# Minibinder variants against the putative metal-dependent hydrolase DDY49_02375

The target is the bacterial putative metal-dependent hydrolase DDY49_02375.

Target sequence: MEDLRYPIGQFVLPEEISQDTIEQWINELEGIPQELQDAIVGLNDEQLDTSYRPDGWTLRQVVHHLADGNINAYIRFKLALTEDEPIIVPFNEERWADLSDSVELRPEVSVSLLRVLHKRWVKTLRGLNQEDFQRSFIHPEGGKTELRKALGFFVWHGKHHIAHITSFRNRKGI

Starting binder: SLEEEIKEVLAEGSEALKANGVNYGFSEQISEHAPTPAEKLLQSALRAFVRAVLAGDLDEARRVIADYLREIQ

Folding the sequences together gives this model.
């Protein structure tokens, strides 16, 4: 049985994070909004309101969760670049996903939000040097996190949730 | 300062978890929907830890991590 929770596996932090790896991750991050759009093309409301696995979020909630997560990630990056090891505020993903925009709104609204958010995010990242990527924020639950590691995680996170959608479509033949 | 004390307790909690083999990449991975019982236990402990830190109850924050580590022994 396929692992419905981790269709592309869990995030694995590479032992070394080269400049080439950072550049690859920035390019992947830049492509995520279009990949998300491609993943949802042609889905109707009934399909969007189906859970991608038992007890999981609906496909609609997954799309809006990506927007919520990347808004928070973008803010964390800018805080880490402008403050000295700032403590960031975690958010309750489950409760955010239950709000009316996450449950009812057309997913294309969040895809549009991500397109412009990622333009600004990628522009910021491409202006950074190696010292900037070693700056950190402090997640109260996860601890001190370097920006280069956070970049890799949020690239994986976007692909992870896109894979929730694409794997579901493959299983259902839609 | 209080901010410095908070950062020290957060680092202490994170290091204590790592030192005892509690390895997770990012807290967002733990908060994946429909977690296993072990993941739920860790998630609950982390939420209680953060709540205590934000309330300024740093002794309680330390107790929460210690209690969790005892529970998983």

All structures and binding outcomes here are computed predictions, not measurements.

## p.Ser14Val

Binder Ser14, in helix 1, only grazes target Gly142 and Gly143. One would expect the p.Ser14Val variant to bind more tightly than the starting design, and it becomes the baseline, the design on which further mutations are made.

Val14 lightly brushes the same glycines and target Glu141. A small hydrophobic group may suit this exposed backbone better than a hydroxyl, though such faint contacts explain little.

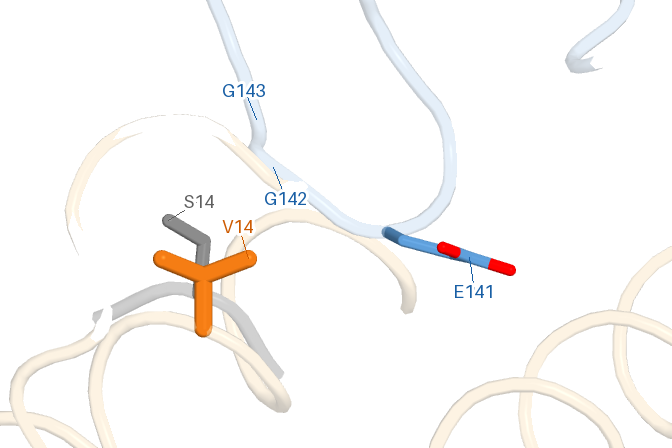
Binder p.Ser14Val with target Glu141, Gly142 and Gly143, showing the old side chain in gray, the new one in orange and target residues in blue. Here and below, any dashes link polar atoms that lie close in one sampled model; a bond that most other predictions lack is treated as absent in the text.

## p.Ser31Leu/p.Arg47Val/p.Phe49Ile

Binder Ser31, in helix 2, lightly touches target Glu93. In helix 3, Arg47 skims target Asn92 and Glu141, and Phe49 skims target Pro140. After these three mutations, the binder is predicted to show a large loss in affinity, so the baseline stays.

The variant has no reliably modelled binding position. Neither the faint original contacts nor this combined change reveals which mutation is responsible.

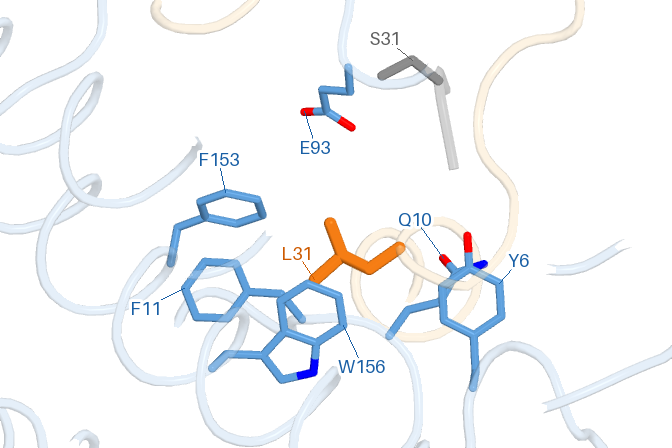
Binder p.Ser31Leu, overlaid on the baseline pose, with target Tyr6, Gln10, Phe11, Glu93, Phe153 and Trp156.

## p.Lys7Glu

Binder Lys7, in helix 1, hydrogen-bonds to the backbone of target Asp84 and Glu85 and lies against target Ile87 and Ile138. With p.Lys7Glu, predicted binding deteriorates sharply, and lysine is kept.

No convincing complex emerges. Lysine can donate hydrogen bonds to backbone carbonyls, whereas glutamate cannot and is probably also repelled by the two acidic residues.

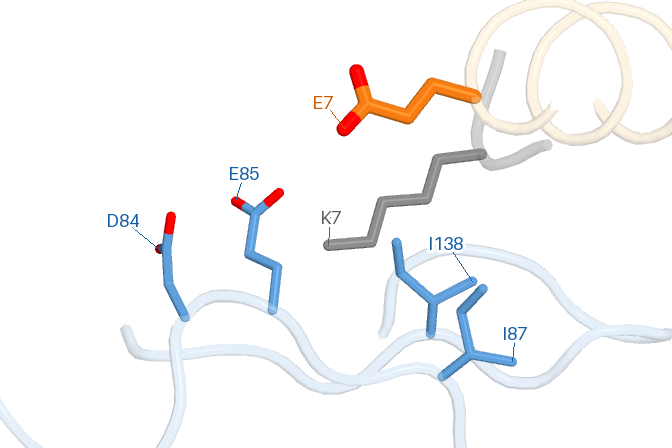
Binder p.Lys7Glu, overlaid on the baseline pose, with target Asp84, Glu85, Ile87 and Ile138.

## p.Glu32His

Binder Glu32, in helix 2, hydrogen-bonds to target His160. Introduced here, p.Glu32His is a major setback for predicted binding and is dropped.

The binder's placement becomes uncertain. This part of the target is rich in histidines, which plausibly accommodate a carboxylate better than another imidazole ring.

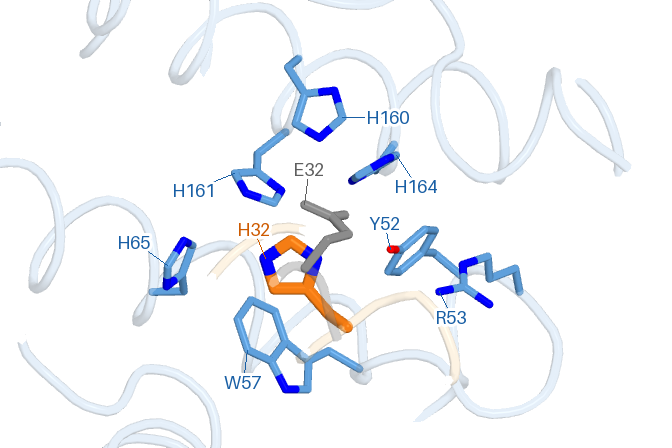
Binder p.Glu32His with target residues including His65, His160, His161 and His164.

## p.Glu39Gln

Binder Glu39, in helix 3, forms a salt bridge with target Arg5. One would expect the p.Glu39Gln variant to bind far more weakly than the baseline, so glutamate stays.

The complex cannot be modelled with confidence. Glutamine preserves the size of glutamate while removing its charge, which suggests that the charge pairing itself matters.

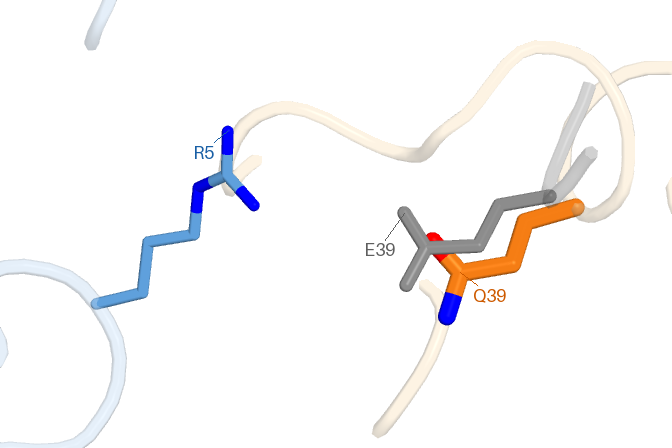
Binder p.Glu39Gln with target Arg5.

## p.Leu10Ile

Binder Leu10, in helix 1, rests against target Pro140. After p.Leu10Ile, the binder is predicted to show a large gain in affinity, and the mutation joins the baseline.

Ile10 reaches target Ile138 as well as Pro140. Binder Ile6, Val14 and Val50 also settle against target Ile87, Gly142 and Pro90, respectively. Moving the side chain's branch closer to the backbone seems to improve the fit well beyond one residue.

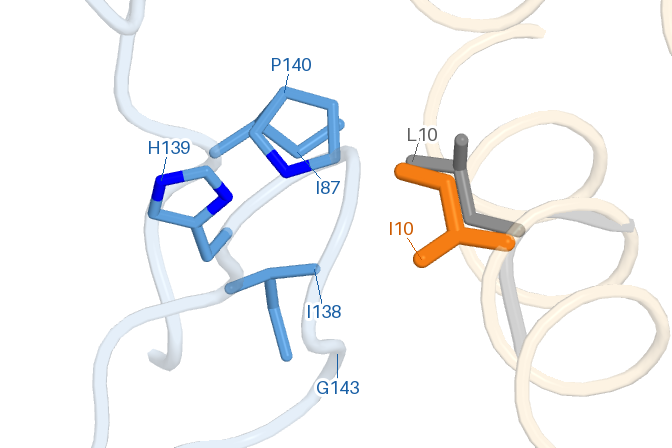
Binder p.Leu10Ile with target Ile87, Ile138, His139, Pro140 and Gly143.

## p.Ser27Pro/p.Gln29Met/p.Pro35Asp

In binder helix 2, Ser27 hydrogen-bonds to target His139 and Glu141, while Gln29 contacts target Phe153 and Trp156 and makes a backbone hydrogen bond to target Tyr6. Binder Pro35, in a loop, grazes target Arg5. With all three mutations, predicted binding improves greatly, and this variant becomes the baseline.

Pro27 sits against target His139, Glu141 and Gly142, and Met29 against target Tyr6, Gln10 and Trp156. Asp35 forms salt bridges with target Arg5 and Arg53. Binder Glu32 gains hydrogen bonds to target His65 and His157, although binder His33 loses its backbone bond to target Arg53. Both charge pairing and nonpolar packing may help, but no single mutation can be credited.

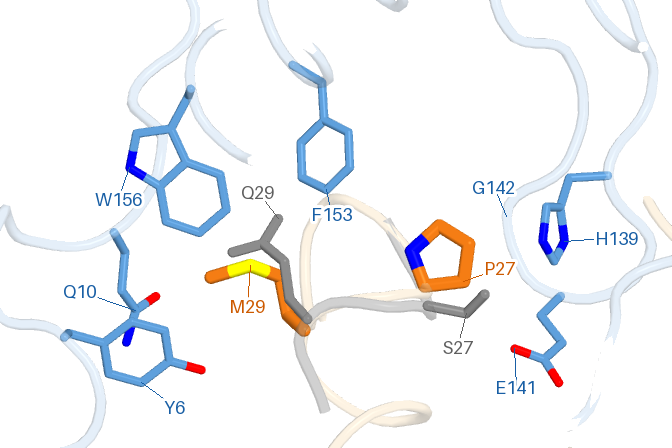
Binder p.Ser27Pro/p.Gln29Met with target Tyr6, Gln10, His139, Glu141, Gly142, Phe153 and Trp156.

## p.His33Asp

Binder His33, in a loop, now only brushes target Arg5, Tyr52 and Arg53. Introduced into this binder, p.His33Asp is a roughly neutral change for predicted binding and is not adopted.

Asp33 touches target Arg5 and hydrogen-bonds to it through the binder backbone. No salt bridge appears, which may be why the extra charge brings no clear benefit.

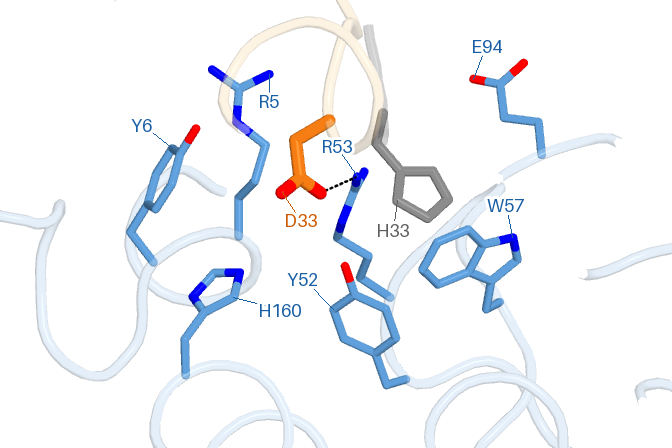
Binder p.His33Asp with target residues including Arg5, Tyr52, Arg53 and His160.

## p.Glu3Met

Binder Glu3, in helix 1, makes glancing contact with target Ile87. One would expect the p.Glu3Met variant to bind about as tightly as the baseline, which is retained.

Met3 and binder Ile10 both meet target Ile87, and binder His33 meets target His160. These added contacts apparently contribute little.

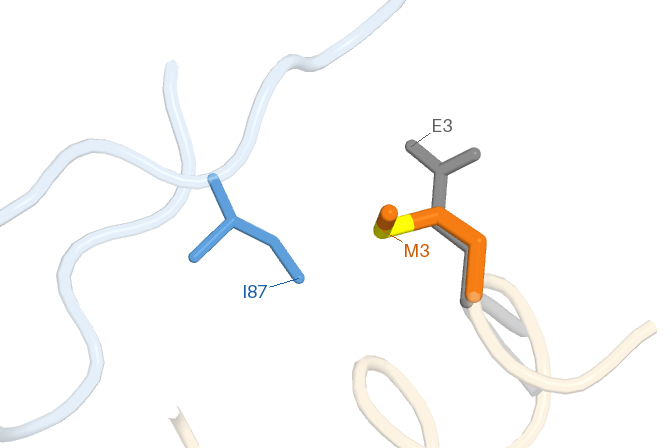
Binder p.Glu3Met with target Ile87.

## p.Ile6Trp

Binder Ile6, in helix 1, leans on target Ile87. After p.Ile6Trp, the binder is expected to show a large loss in affinity, so isoleucine stays.

Trp6 still touches target Ile87, and binder Ile10 and His33 even gain contacts, so the contacts do not explain the loss. The bulky indole may simply fit less comfortably.

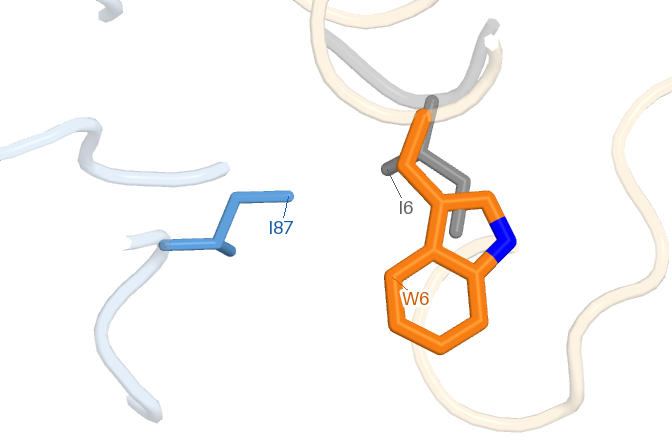
Binder p.Ile6Trp with target Ile87.

## p.Asp57Glu

Binder Asp57 lies in a loop with no lasting contact with the target. With p.Asp57Glu, predicted binding is essentially unchanged, and the baseline stands.

Glu57 also stays clear of the target, though binder His33 gains contact with target His160. Conserving the charge at a site outside the interface probably disturbs little.

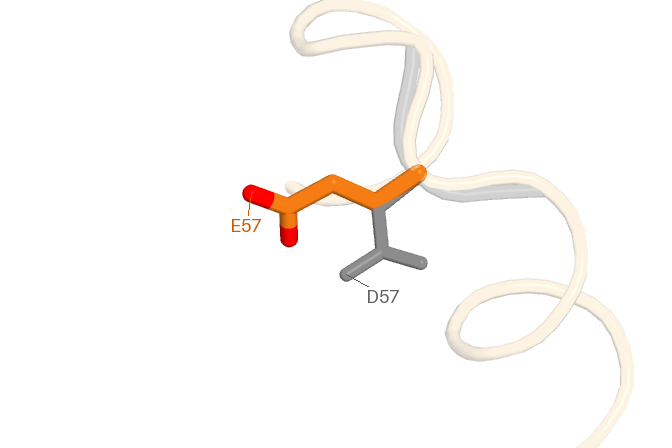
Binder p.Asp57Glu, with no target residue near enough to draw.

## p.Lys7Asn/p.Ile10Thr/p.Glu32Asp

Binder Lys7 bonds to the backbone of target Asp84 and Glu85, binder Ile10 covers target Ile138 and Pro140, and binder Glu32 hydrogen-bonds to target His65, His157 and His161. Together, the three mutations are a severe setback for predicted binding, and none is kept.

No dependable bound arrangement is found. Asparagine and aspartate may be too short to reach the old partners, and threonine offers less nonpolar surface, but their effects cannot be separated.

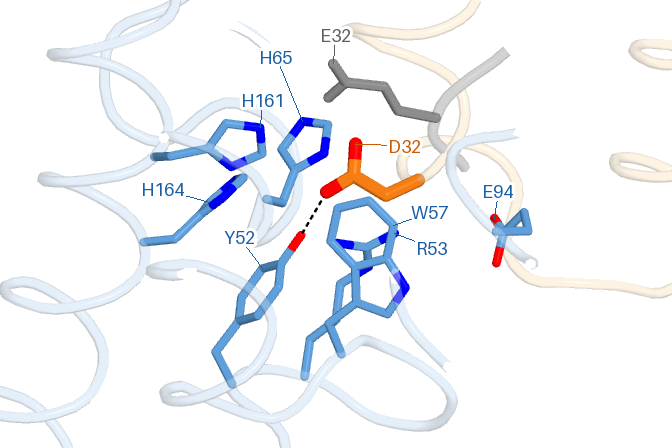
Binder p.Glu32Asp with target residues including His65, Glu94, His161 and His164.

## p.Ile10Pro

Binder Ile10 contacts target Ile138 and Pro140 from within helix 1. One would expect the p.Ile10Pro variant to bind much more weakly than the baseline, and it is set aside.

Its position on the target is unresolved. Proline lacks the amide hydrogen needed in mid-helix and probably distorts helix 1. Binder Pro27, by contrast, begins a helix, where that hydrogen is dispensable.

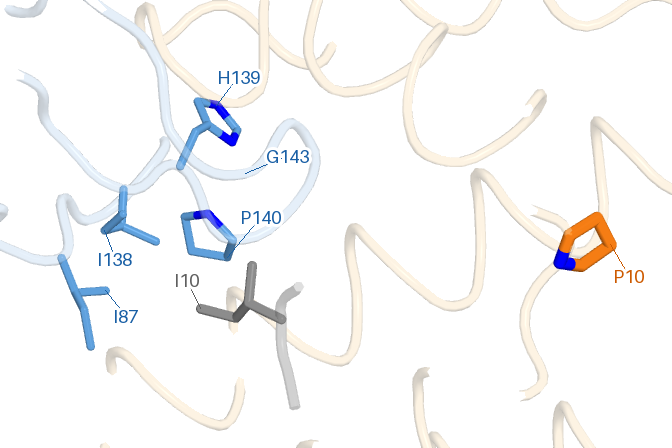
Binder p.Ile10Pro, overlaid on the baseline pose, with target Ile87, Ile138, His139, Pro140 and Gly143.

## p.Val50Gly

Binder Val50, in helix 3, presses against target Pro90, Pro140 and Glu141. After p.Val50Gly, the binder is predicted to gain affinity, giving a new baseline.

Gly50 only skims target Pro140 and Glu141, but binder Phe26, His33 and Val53 gain contacts with target Ala150, Arg5 and Pro140, respectively. Binder Glu28 also no longer sits close to the like-charged target Glu93. Removing a side chain may let the surrounding interface seat better.

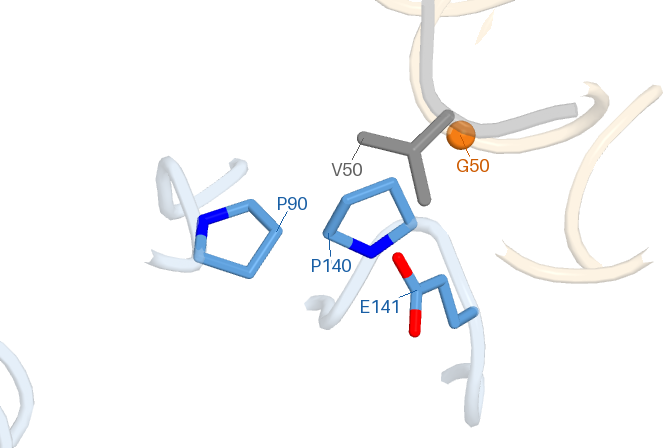
Binder p.Val50Gly with target Pro90, Pro140 and Glu141.

## p.Met29Tyr

Binder Met29, in helix 2, lies against target Tyr6, Gln10 and Trp156. With p.Met29Tyr, predicted binding remains about the same, and methionine stays.

Tyr29 keeps those partners, adds target Phe153 and hydrogen-bonds to the backbone of target Phe11, while binder Leu54 reaches target Val89. However, binder Phe26 loses target Thr145, Lys149 and Ala150, so gains and losses may cancel.

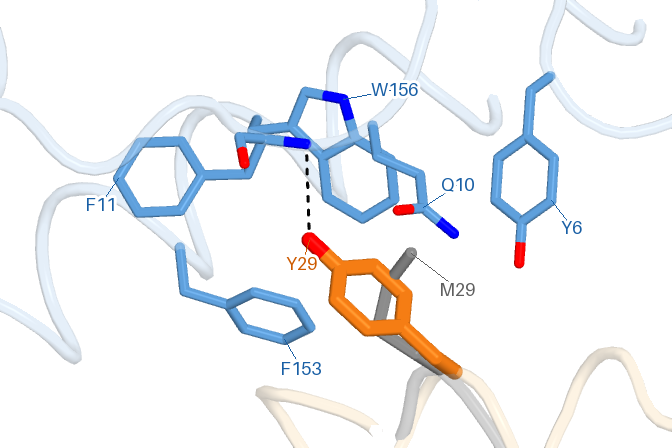
Binder p.Met29Tyr with target Tyr6, Gln10, Phe11, Phe153 and Trp156.

## p.Phe26Ile/p.Glu32Lys/p.Leu54Asn

Binder Phe26, in a loop, nestles among target Phe11, Thr145, Lys149, Ala150 and Phe153. Binder Glu32 bonds to the target histidines beside target Glu93, and binder Leu54, in helix 3, touches target Pro140. Introduced together, these mutations are a major setback for predicted binding and are discarded.

Lys32 keeps the histidine bonds and forms a salt bridge with target Glu93. Ile26 retains only target Phe11 and Phe153, Asn54 scarcely reaches target Pro140, and binder Gln43 and Val53 lose contacts. Reduced packing may outweigh the new salt bridge, though the lysine could also be at fault.

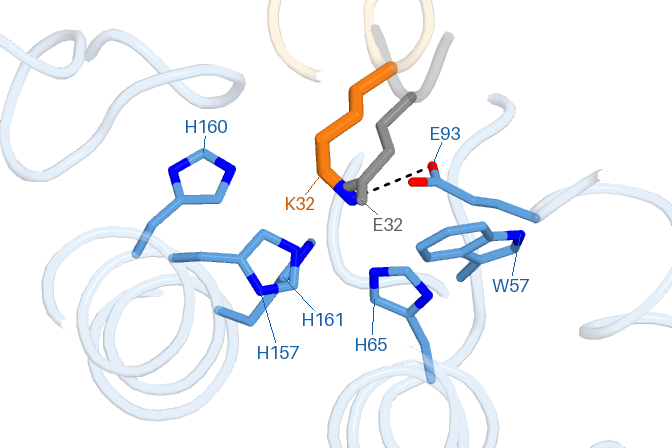
Binder p.Glu32Lys with target Trp57, His65, Glu93, His157, His160 and His161.

## p.Phe26Arg/p.Asp35Glu/p.Glu39Tyr

Binder Phe26 occupies the patch around target Phe11 and Phe153, binder Asp35 pairs with target Arg5 and Arg53, and binder Glu39 pairs with target Arg5. One would expect this triple variant to bind far more weakly than the baseline, which stays.

The binder shifts on the target. Arg26 merely grazes target Phe153, Glu35 pairs only with target Arg53, and Tyr39 finds no stable partner. Binder Glu28 also loses its salt bridge to target Arg76. Lost packing and lost charge pairs probably both contribute.

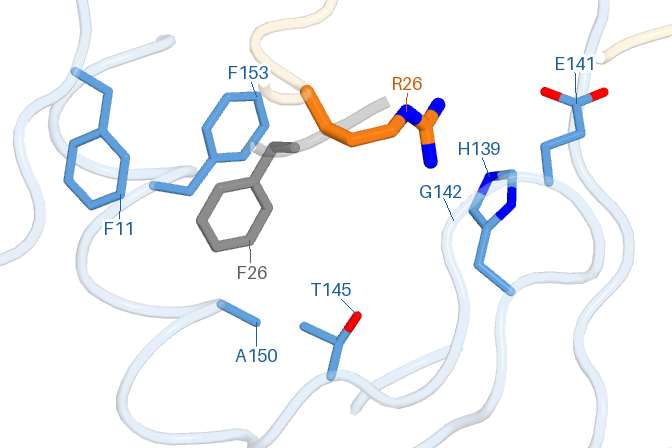
Binder p.Phe26Arg with target residues including Phe11, Thr145, Ala150 and Phe153.

## The final design and what the target favors

The best design carries p.Leu10Ile/p.Ser14Val/p.Ser27Pro/p.Gln29Met/p.Pro35Asp/p.Val50Gly and is predicted to bind far more tightly than the starting binder.

Final sequence: SLEEEIKEVIAEGVEALKANGVNYGFPEMISEHADTPAEKLLQSALRAFGRAVLAGDLDEARRVIADYLREIQ

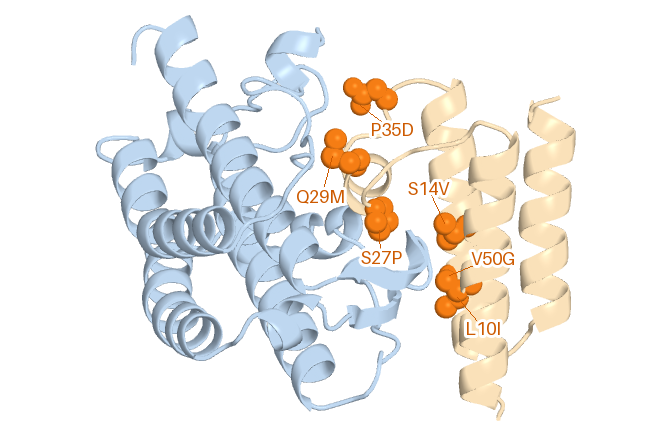
The final complex, with the target in pale blue, the binder in pale orange and side chains that differ from the start as orange spheres.

The predictions favor a binder with well-placed charges: Lys7 against the backbone of target Asp84 and Glu85, Glu32 among the target histidines, and Glu39 beside target Arg5. Single mutations support each. Binder Asp35 and Glu28 also pair with target arginines, though neither is tested alone.

For packing, the predictions favor compact, branched side chains at binder positions 6, 10 and 14, facing target Ile87 and the stretch from Ile138 to Gly142, with glycine at binder position 50 to leave room. Methionine and tyrosine serve about equally at binder position 29. An aromatic ring at binder position 26 and proline at 27 also look suitable, although that evidence comes from combined mutations.

The predictions argue against reversing the charge at binder position 7, placing histidine at 32, neutralizing 39, adding tryptophan's bulk at 6 or putting proline in the middle of helix 1. Extra contacts alone, as at binder positions 3 and 33, need not improve predicted binding.